Q: The target is zebrafish leucine-rich repeat-containing protein 39 (lrrc39): MTGVTVCCGTVNSIKALWETRIKKTKDDLKKEKEQKDRRAVGRLTGAWEDRIILAKLKEKIVTEEGRVILRIEKEEWKTLPPALVQLSQIQEWQLHRIGLQRIPRFISSFQSLIVLDLSRNSVTEIPKEIGKLTRLRELLLSYNRVSYVPEELGCCENLEKLELAMNRDLDELPTQLSNLKKLSHLDLSMNQFTTIPDCVVNLPSLEWLDMGSNILETLPDNIHRMEKLHTLWLPRNELEYLPDNISRMKSLDTLVLSKNKLRDIPPLMEGMSNLRFVNFRDNPLTYDVTLPDLNEDVEEEENDREMFGREFMNFYIQEARKRGSQNFTSVLNVMLEGVSETA

The starting binder is a nanobody: EVQVVESGGGLVQPGGSLRLSCAASGFTFSSGFYFMAWYRQAPGNQHERVANITTKGNTNHRDSVKGRFTISRDNAKNTGYLQMNSLKSEDTAVYYCATQYTQETTWRPELDYWGQGTQVTVSS

This is the structural model for those sequences.
Amino acid sequence: MTGVTVCCGTVNSIKALWETRIKKTKDDLKKEKEQKDRRAVGRLTGAWEDRIILAKLKEKIVTEEGRVILRIEKEEWKTLPPALVQLSQIQEWQLHRIGLQRIPRFISSFQSLIVLDLSRNSVTEIPKEIGKLTRLRELLLSYNRVSYVPEELGCCENLEKLELAMNRDLDELPTQLSNLKKLSHLDLSMNQFTTIPDCVVNLPSLEWLDMGSNILETLPDNIHRMEKLHTLWLPRNELEYLPDNISRMKSLDTLVLSKNKLRDIPPLMEGMSNLRFVNFRDNPLTYDVTLPDLNEDVEEEENDREMFGREFMNFYIQEARKRGSQNFTSVLNVMLEGVSETA
Amino acid sequence: EVQVVESGGGLVQPGGSLRLSCAASGFTFSSGFYFMAWYRQAPGNQHERVANITTKGNTNHRDSVKGRFTISRDNAKNTGYLQMNSLKSEDTAVYYCATQYTQETTWRPELDYWGQGTQVTVSS
């Protein structure tokens, strides 16, 4: 068929147009049928897959000491399937090294959760739905990729332990974290904090804080408001001085300050009667100090010698006081001698 | 192997500007680079952090340089920068680029990789 002329409207050109329209209509109907068939098979396959997945998840449930635990370790689950909601009575998630990339928003359906342990995964964010978990006592997200903590975490009023160590982009916390009236254990080590956030200082029940291996330059002047804090880990930071008020932390038992940039030890720390372990190793302290001879007839206390960093601290303070006085006296003598010579 | 190399230092008058570069090799910023920082050390002083930038792009600057220095990075060029404006004589120091890169760790790493430093001298 050559010479088909649209303007002339020949019988052959009209027939060709009709045949084209009929073919297009048939093709469209075939596509619709194929799409319907794929949707129907998808629905059946999806329901079957959900039942298979749920059966696999039920095999991961253990009961220990009256707790129902979902335990998965070293098996790839980049996402958790919605079918998991059918097991909402689970009280603990122990999901380690499964490559999990996000906490599902359906986490709010797990109202019996007491422990959410997702350590060593690839979680990038904590959903706001976390705030619905009012029975949650422990949230463990160390070794993940969390860069932001939602303000809704402050609604987890029974939270006692929060671990966010090794979340390399984490450098701030929401002010609402101070609403956690039962939080006693907080691990923020190996992150990017430049100071202890005010919301942490305002936690009324905090007993144990780790902010080691951050980039802390200073401690807040109001640090003494942490009245129940007995353990403070601050190794491998960039602290150049300690605030005077650190000496007012009356509950402090353990203070680790190794590998910082401290030049001196605040003299008022001599009065910290509860401080049993303090570590100033690998700081550029101004004076070299050697501890006096130990009492050799008390063999059991050699392990306590490592715990007697208080003894080193107190001796350093005393020696710094002596040497500081000698330097001042020397400078004064040089100044007085200079005046006498010119006079 | 992972390396960082600084460039862009030099002699400049007070009030002048310099832009330091930190070229990374042996890894890409998109594959595991968690943060980069600039440090400086003047004679007789401890080295101090001047600025840092995280993988998500959050920045922090030391108070003495806020408003004058800006840290940034270009992931496509695998290069970090420190733009230094309104330079003062007290900014004279050797400037170091440092980065932490890890594929996996079960311990608490320090900053892993440091450049050799670039001299910045501010004098009239």

Where do they meet?

A: On target loops. Binder Lys56 pairs with target Asp171, while framework Arg49 and Arg62 reach an acidic patch of target Glu217, Glu238 and Glu240. Target Gln192, Thr194 and Ile215 offer uncharged packing surface. Numbering is sequential along each chain, not by an antibody scheme. All structures and outcomes here are computed, not measured.

Q: Binder Asn52, in CDR2, grazes target Ile215. True or false: N52Y would favor binding.

A: False; it is predicted to disfavor binding. The starting design remains the parent, the best so far, on which each trial builds. The variant has no reliably modeled placement, so contacts cannot explain the result, though tyrosine may be too bulky here.

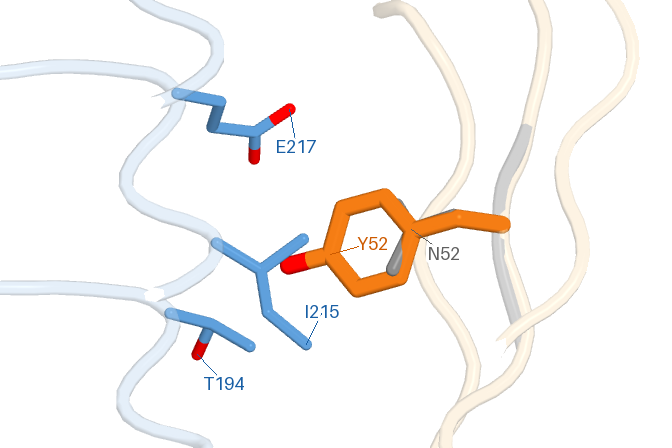
N52Y near target Thr194, Ile215 and Glu217, with the old side chain gray, the new one orange and target residues blue. These views use one predicted model apiece and draw its polar contacts as dashes; a bond that most other predictions lack is treated as absent in the text.

Q: Besides pairing with target Asp171, binder Lys56 rests against target Ser147 and hydrogen-bonds to its backbone. Verdict on K56L?

A: Detrimental, by prediction, so the parent stays. The placement is again uncertain, but leucine's side chain can form neither a salt bridge nor a hydrogen bond, a plausible cost.

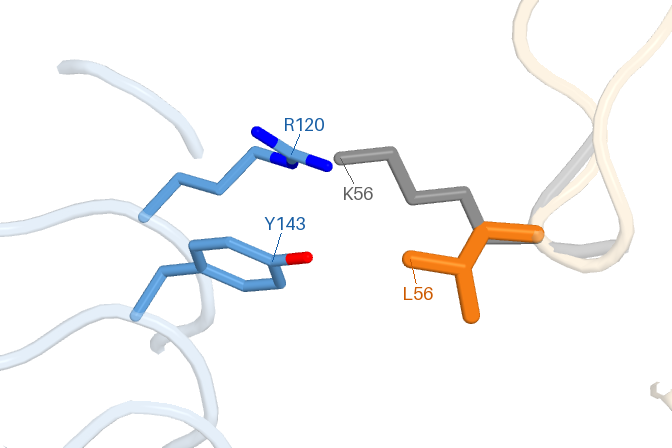
K56L, with target Arg120 and Tyr143.

Q: Back to binder Asn52 and its light touch on target Ile215. Give me a call on N52V: keep, cut, or indifferent?

A: Keep; predicted binding improves greatly, making this the parent. Val52 only brushes target Thr194 and Ile215, but the binder shifts. Its Thr55 gains a backbone hydrogen bond to target Gln192, and its Glu48 moves away from the like-charged target Glu240. A compact nonpolar side chain may let the whole interface settle better.

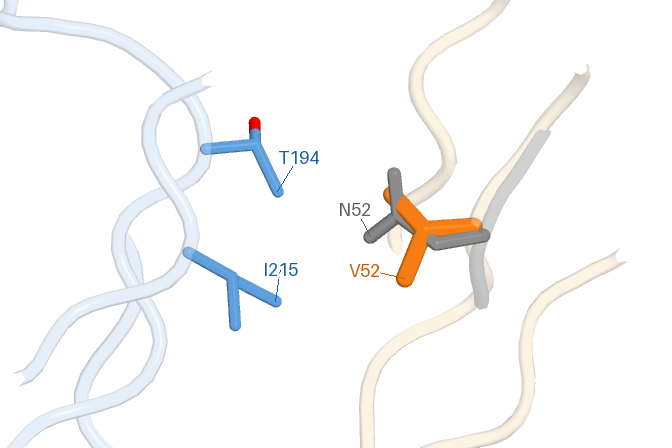
N52V beside target Thr194 and Ile215.

Q: Binder Asn58 hydrogen-bonds to target Asp171. In CDR3, Gln100 has no lasting contact and Thr106 skims target Met166. Would you expect N58Y/Q100R/T106I to loosen the hold?

A: Yes, the modeled hold loosens, and the changes are dropped. Arg100 pairs with target Glu238, Ile106 makes only glancing contacts, and Tyr58 lies against target Asp171 and Glu172 without the hydrogen bond. The binder shifts, losing a salt bridge from its Lys56 to target Glu172. Those polar losses may outweigh the gain, but no single change can be blamed.

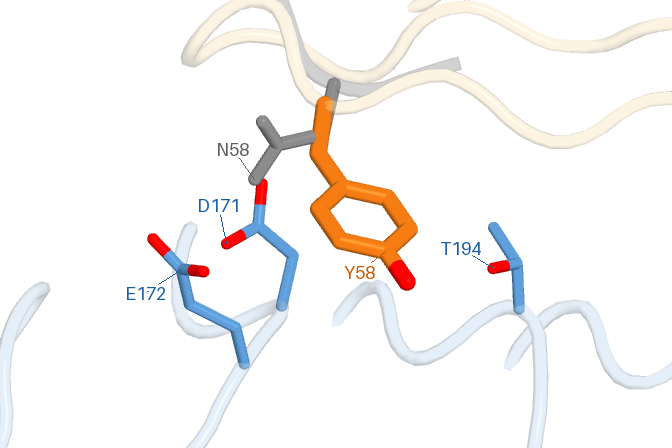
N58Y with target Asp171, Glu172 and Thr194.

Q: In CDR1, Phe35 leans on target Gln192 and Ile215, while binder Phe33, like Gln100, has no stable partner. Is binding better after F33S/F35A/Q100K, or not?

A: Slightly better in the prediction, and all three carry forward. Ser33 touches target Arg168 and hydrogen-bonds to target Asp169. Ala35 keeps only faint contact, while Lys100 lies along target Ile215 and pairs with target Glu238. New polar contacts may offset the lost aromatic packing, though the credit belongs to the set.

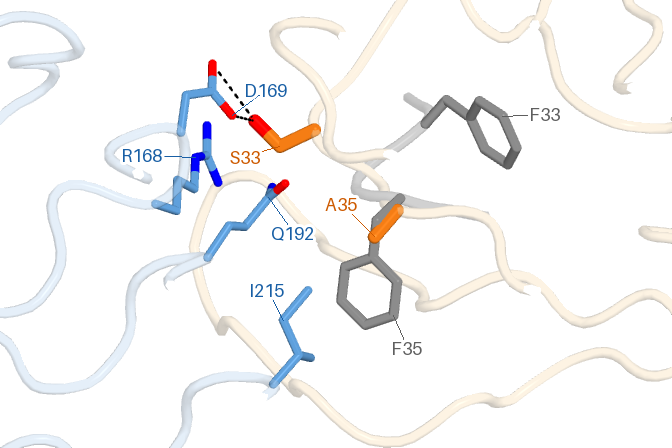
F33S and F35A with target Arg168, Asp169, Gln192 and Ile215.

Q: Binder Thr55 touches target Asp169 and bonds to target Gln192 through both backbone and side chain. CDR3's Trp107 covers target Met166, Arg168, Met190, Asn191 and Ser213. Is T55G/W107I an upgrade?

A: No, a predicted downgrade, so the parent stands. Gly55 retains just the backbone bond, and Ile107 finds no steady partner. Lost contacts or glycine's flexibility could be responsible; this trial cannot separate the two changes.

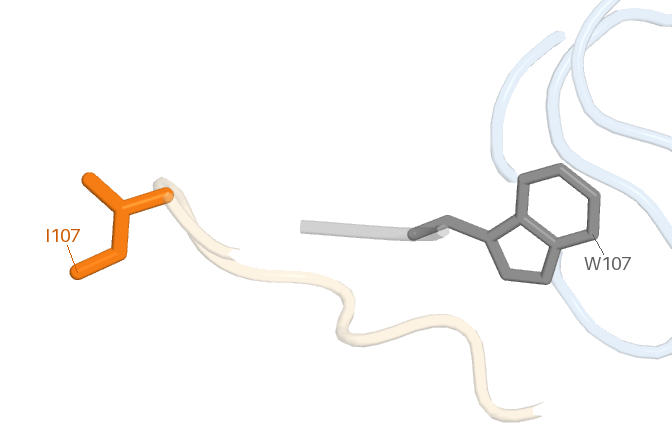
W107I, with no target residue close enough to draw.

Q: CDR3's Thr102 sits against target Arg168. True or false: relative to the parent, T102W would favor binding.

A: False; predicted binding is about the same, and Thr102 stays. The tryptophan reaches target Gln192 as well as Arg168, but that extra contact apparently adds little.

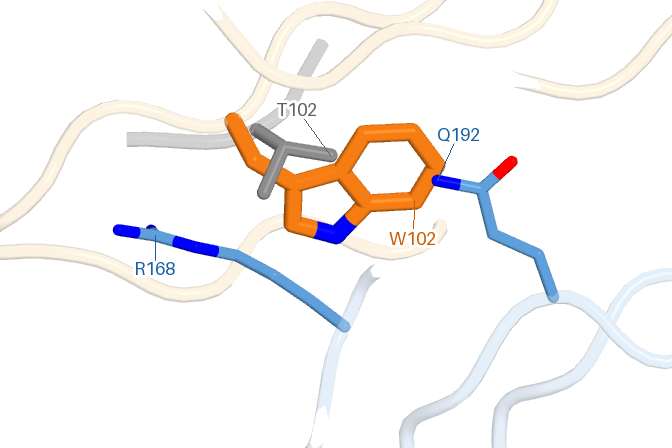
T102W with target Arg168 and Gln192.

Q: Binder Thr55 bonds to target Gln192, and binder Thr106 just reaches target Met166. Verdict on T55S/T106G?

A: Neutral, as computed, so neither is kept. Ser55 preserves both bonds to target Gln192 and adds one to target Asp169, while Gly106 remains peripheral. Serine's hydroxyl probably substitutes for threonine's.

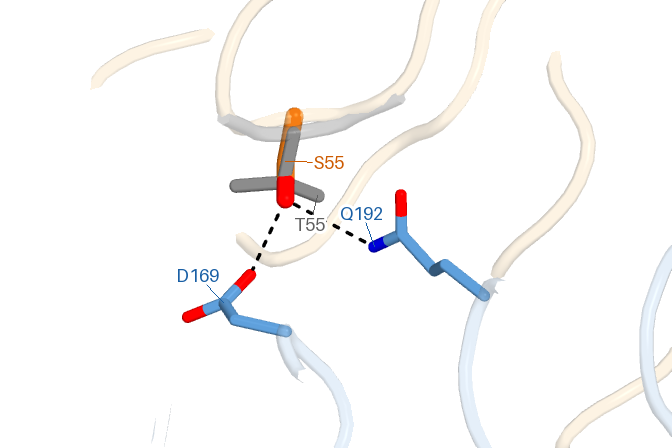
T55S with target Asp169 and Gln192.

Q: Binder Trp107 has that broad footprint around target Met166 and Met190. Your call on W107Q: keep, cut, or indifferent?

A: Indifferent; predicted binding is flat, and the parent stays. Gln107 merely brushes target Met166, so the ring seems less important than its contacts suggest. That casts suspicion on T55G in the earlier pair, although isoleucine need not behave like glutamine.

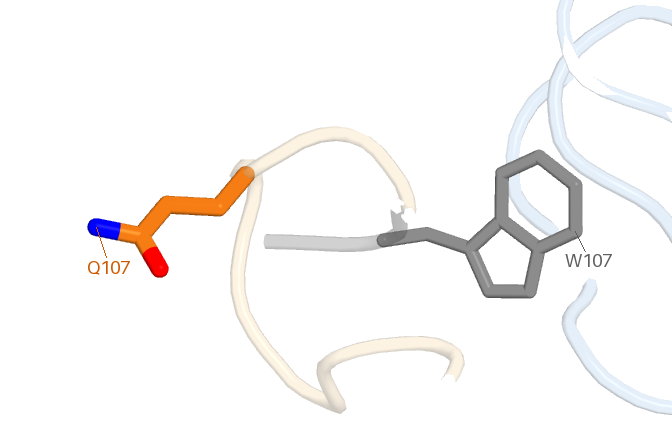
W107Q, with no target residue near enough to show.

Q: Would you expect T55Q to loosen the hold, given binder Thr55's contacts with target Asp169 and Gln192?

A: No, the expected hold is essentially unchanged, and Thr55 remains. Glutamine keeps the packing on target Asp169 and the backbone bond to target Gln192, suggesting that the side-chain bond is dispensable.

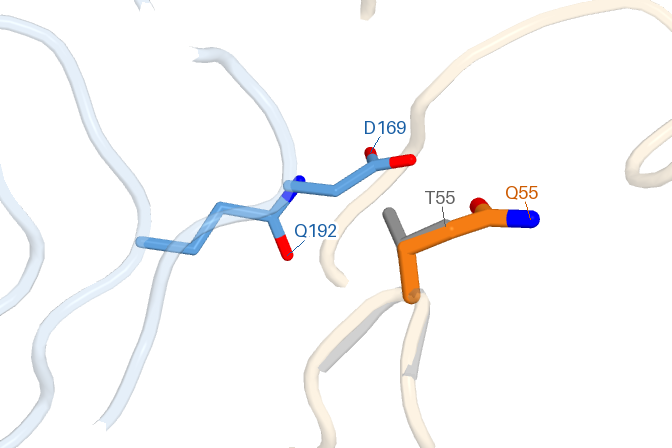
T55Q with target Asp169 and Gln192.

Q: Binder Thr102 still rests on target Arg168. Is binding better after T102F, or not?

A: Better, yes, as predicted, and this becomes the parent. Phe102 packs against target Gln192 and Ile215, and its backbone bonds to target Arg168. Tryptophan made no such contact with Ile215, so the smaller ring may fit this nonpolar spot better.

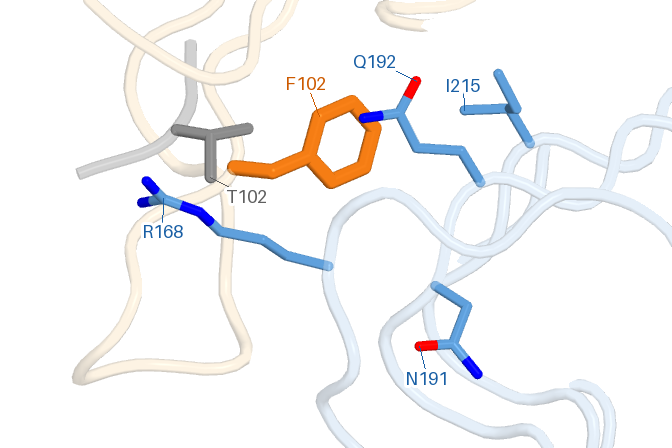
T102F with target Arg168, Asn191, Gln192 and Ile215.

Q: Binder Asn58 touches and hydrogen-bonds to target Asp171. Is N58R an upgrade?

A: No, more of a predicted sidegrade, and it is not kept. Arg58 gains a salt bridge to target Glu172 as binder Lys56 loses its own, which looks like an even trade.

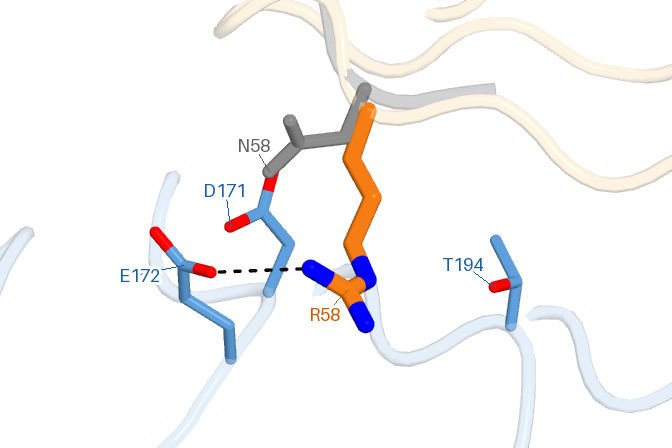
N58R with target Asp171, Glu172 and Thr194.

Q: Binder Asn58 thus keeps its bond to target Asp171, while CDR3's Arg108 grazes target Arg236. True or false: N58R/R108T would favor binding.

A: False; modeled binding hardly moves, so the parent holds. Arg58 makes the same trade, and Thr108 has no persistent contact. Removing that positive charge seems insufficient, at least in this pairing.

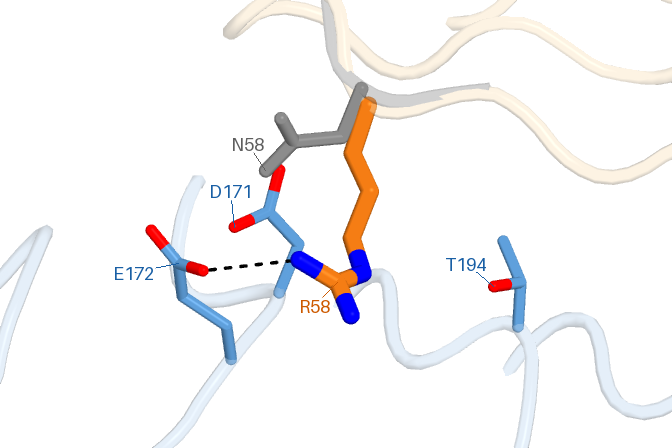
N58R in the paired variant, with target Asp171, Glu172 and Thr194.

Q: With binder Arg108 still at the edge of target Arg236, what is the verdict on R108D?

A: Slightly beneficial in the prediction, so it is kept. Asp108 has no steady partner, and binder Phe102 loses its backbone bond to target Arg168, so contacts do not explain the gain. Longer-range attraction to target Arg236 is one possibility.

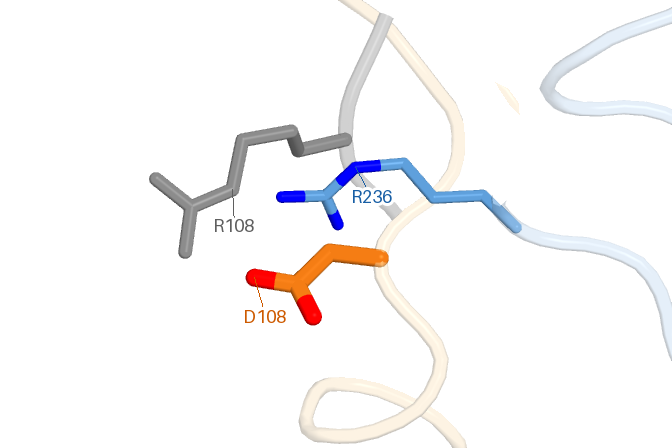
R108D with target Arg236.

Q: Which design is best overall?

A: The one carrying F33S/F35A/N52V/Q100K/T102F/R108D, predicted to bind far better than the start, with a confidently modeled interface: EVQVVESGGGLVQPGGSLRLSCAASGFTFSSGSYAMAWYRQAPGNQHERVAVITTKGNTNHRDSVKGRFTISRDNAKNTGYLQMNSLKSEDTAVYYCATKYFQETTWDPELDYWGQGTQVTVSS

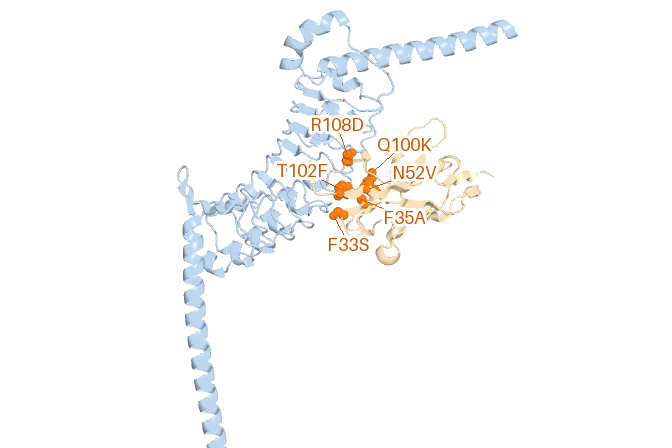
The final complex, with the target pale blue, the binder pale orange and side chains that differ from the start as orange spheres.

Q: What does this target want from a binder?

A: The predictions favor positive side chains facing its acidic patches: binder Lys56 at target Asp171 and Glu172, binder Arg49 and Lys100 at target Glu238, and binder Arg62 at target Glu217 and Glu240. Of these, only Lys56 is probed alone. They also favor compact, nonpolar Val52 against target Thr194 and aromatic Phe102 against target Gln192 and Ile215, with binder Ser33, Thr55 and Asn58 supplying hydrogen bonds. An acid at binder position 108 is mildly preferred.

They disfavor tyrosine at binder position 52 and leucine at 56, as well as N58Y/Q100R/T106I and T55G/W107I as sets. Extra contact alone, as with tryptophan at binder position 102 or arginine at 58, need not improve predicted binding.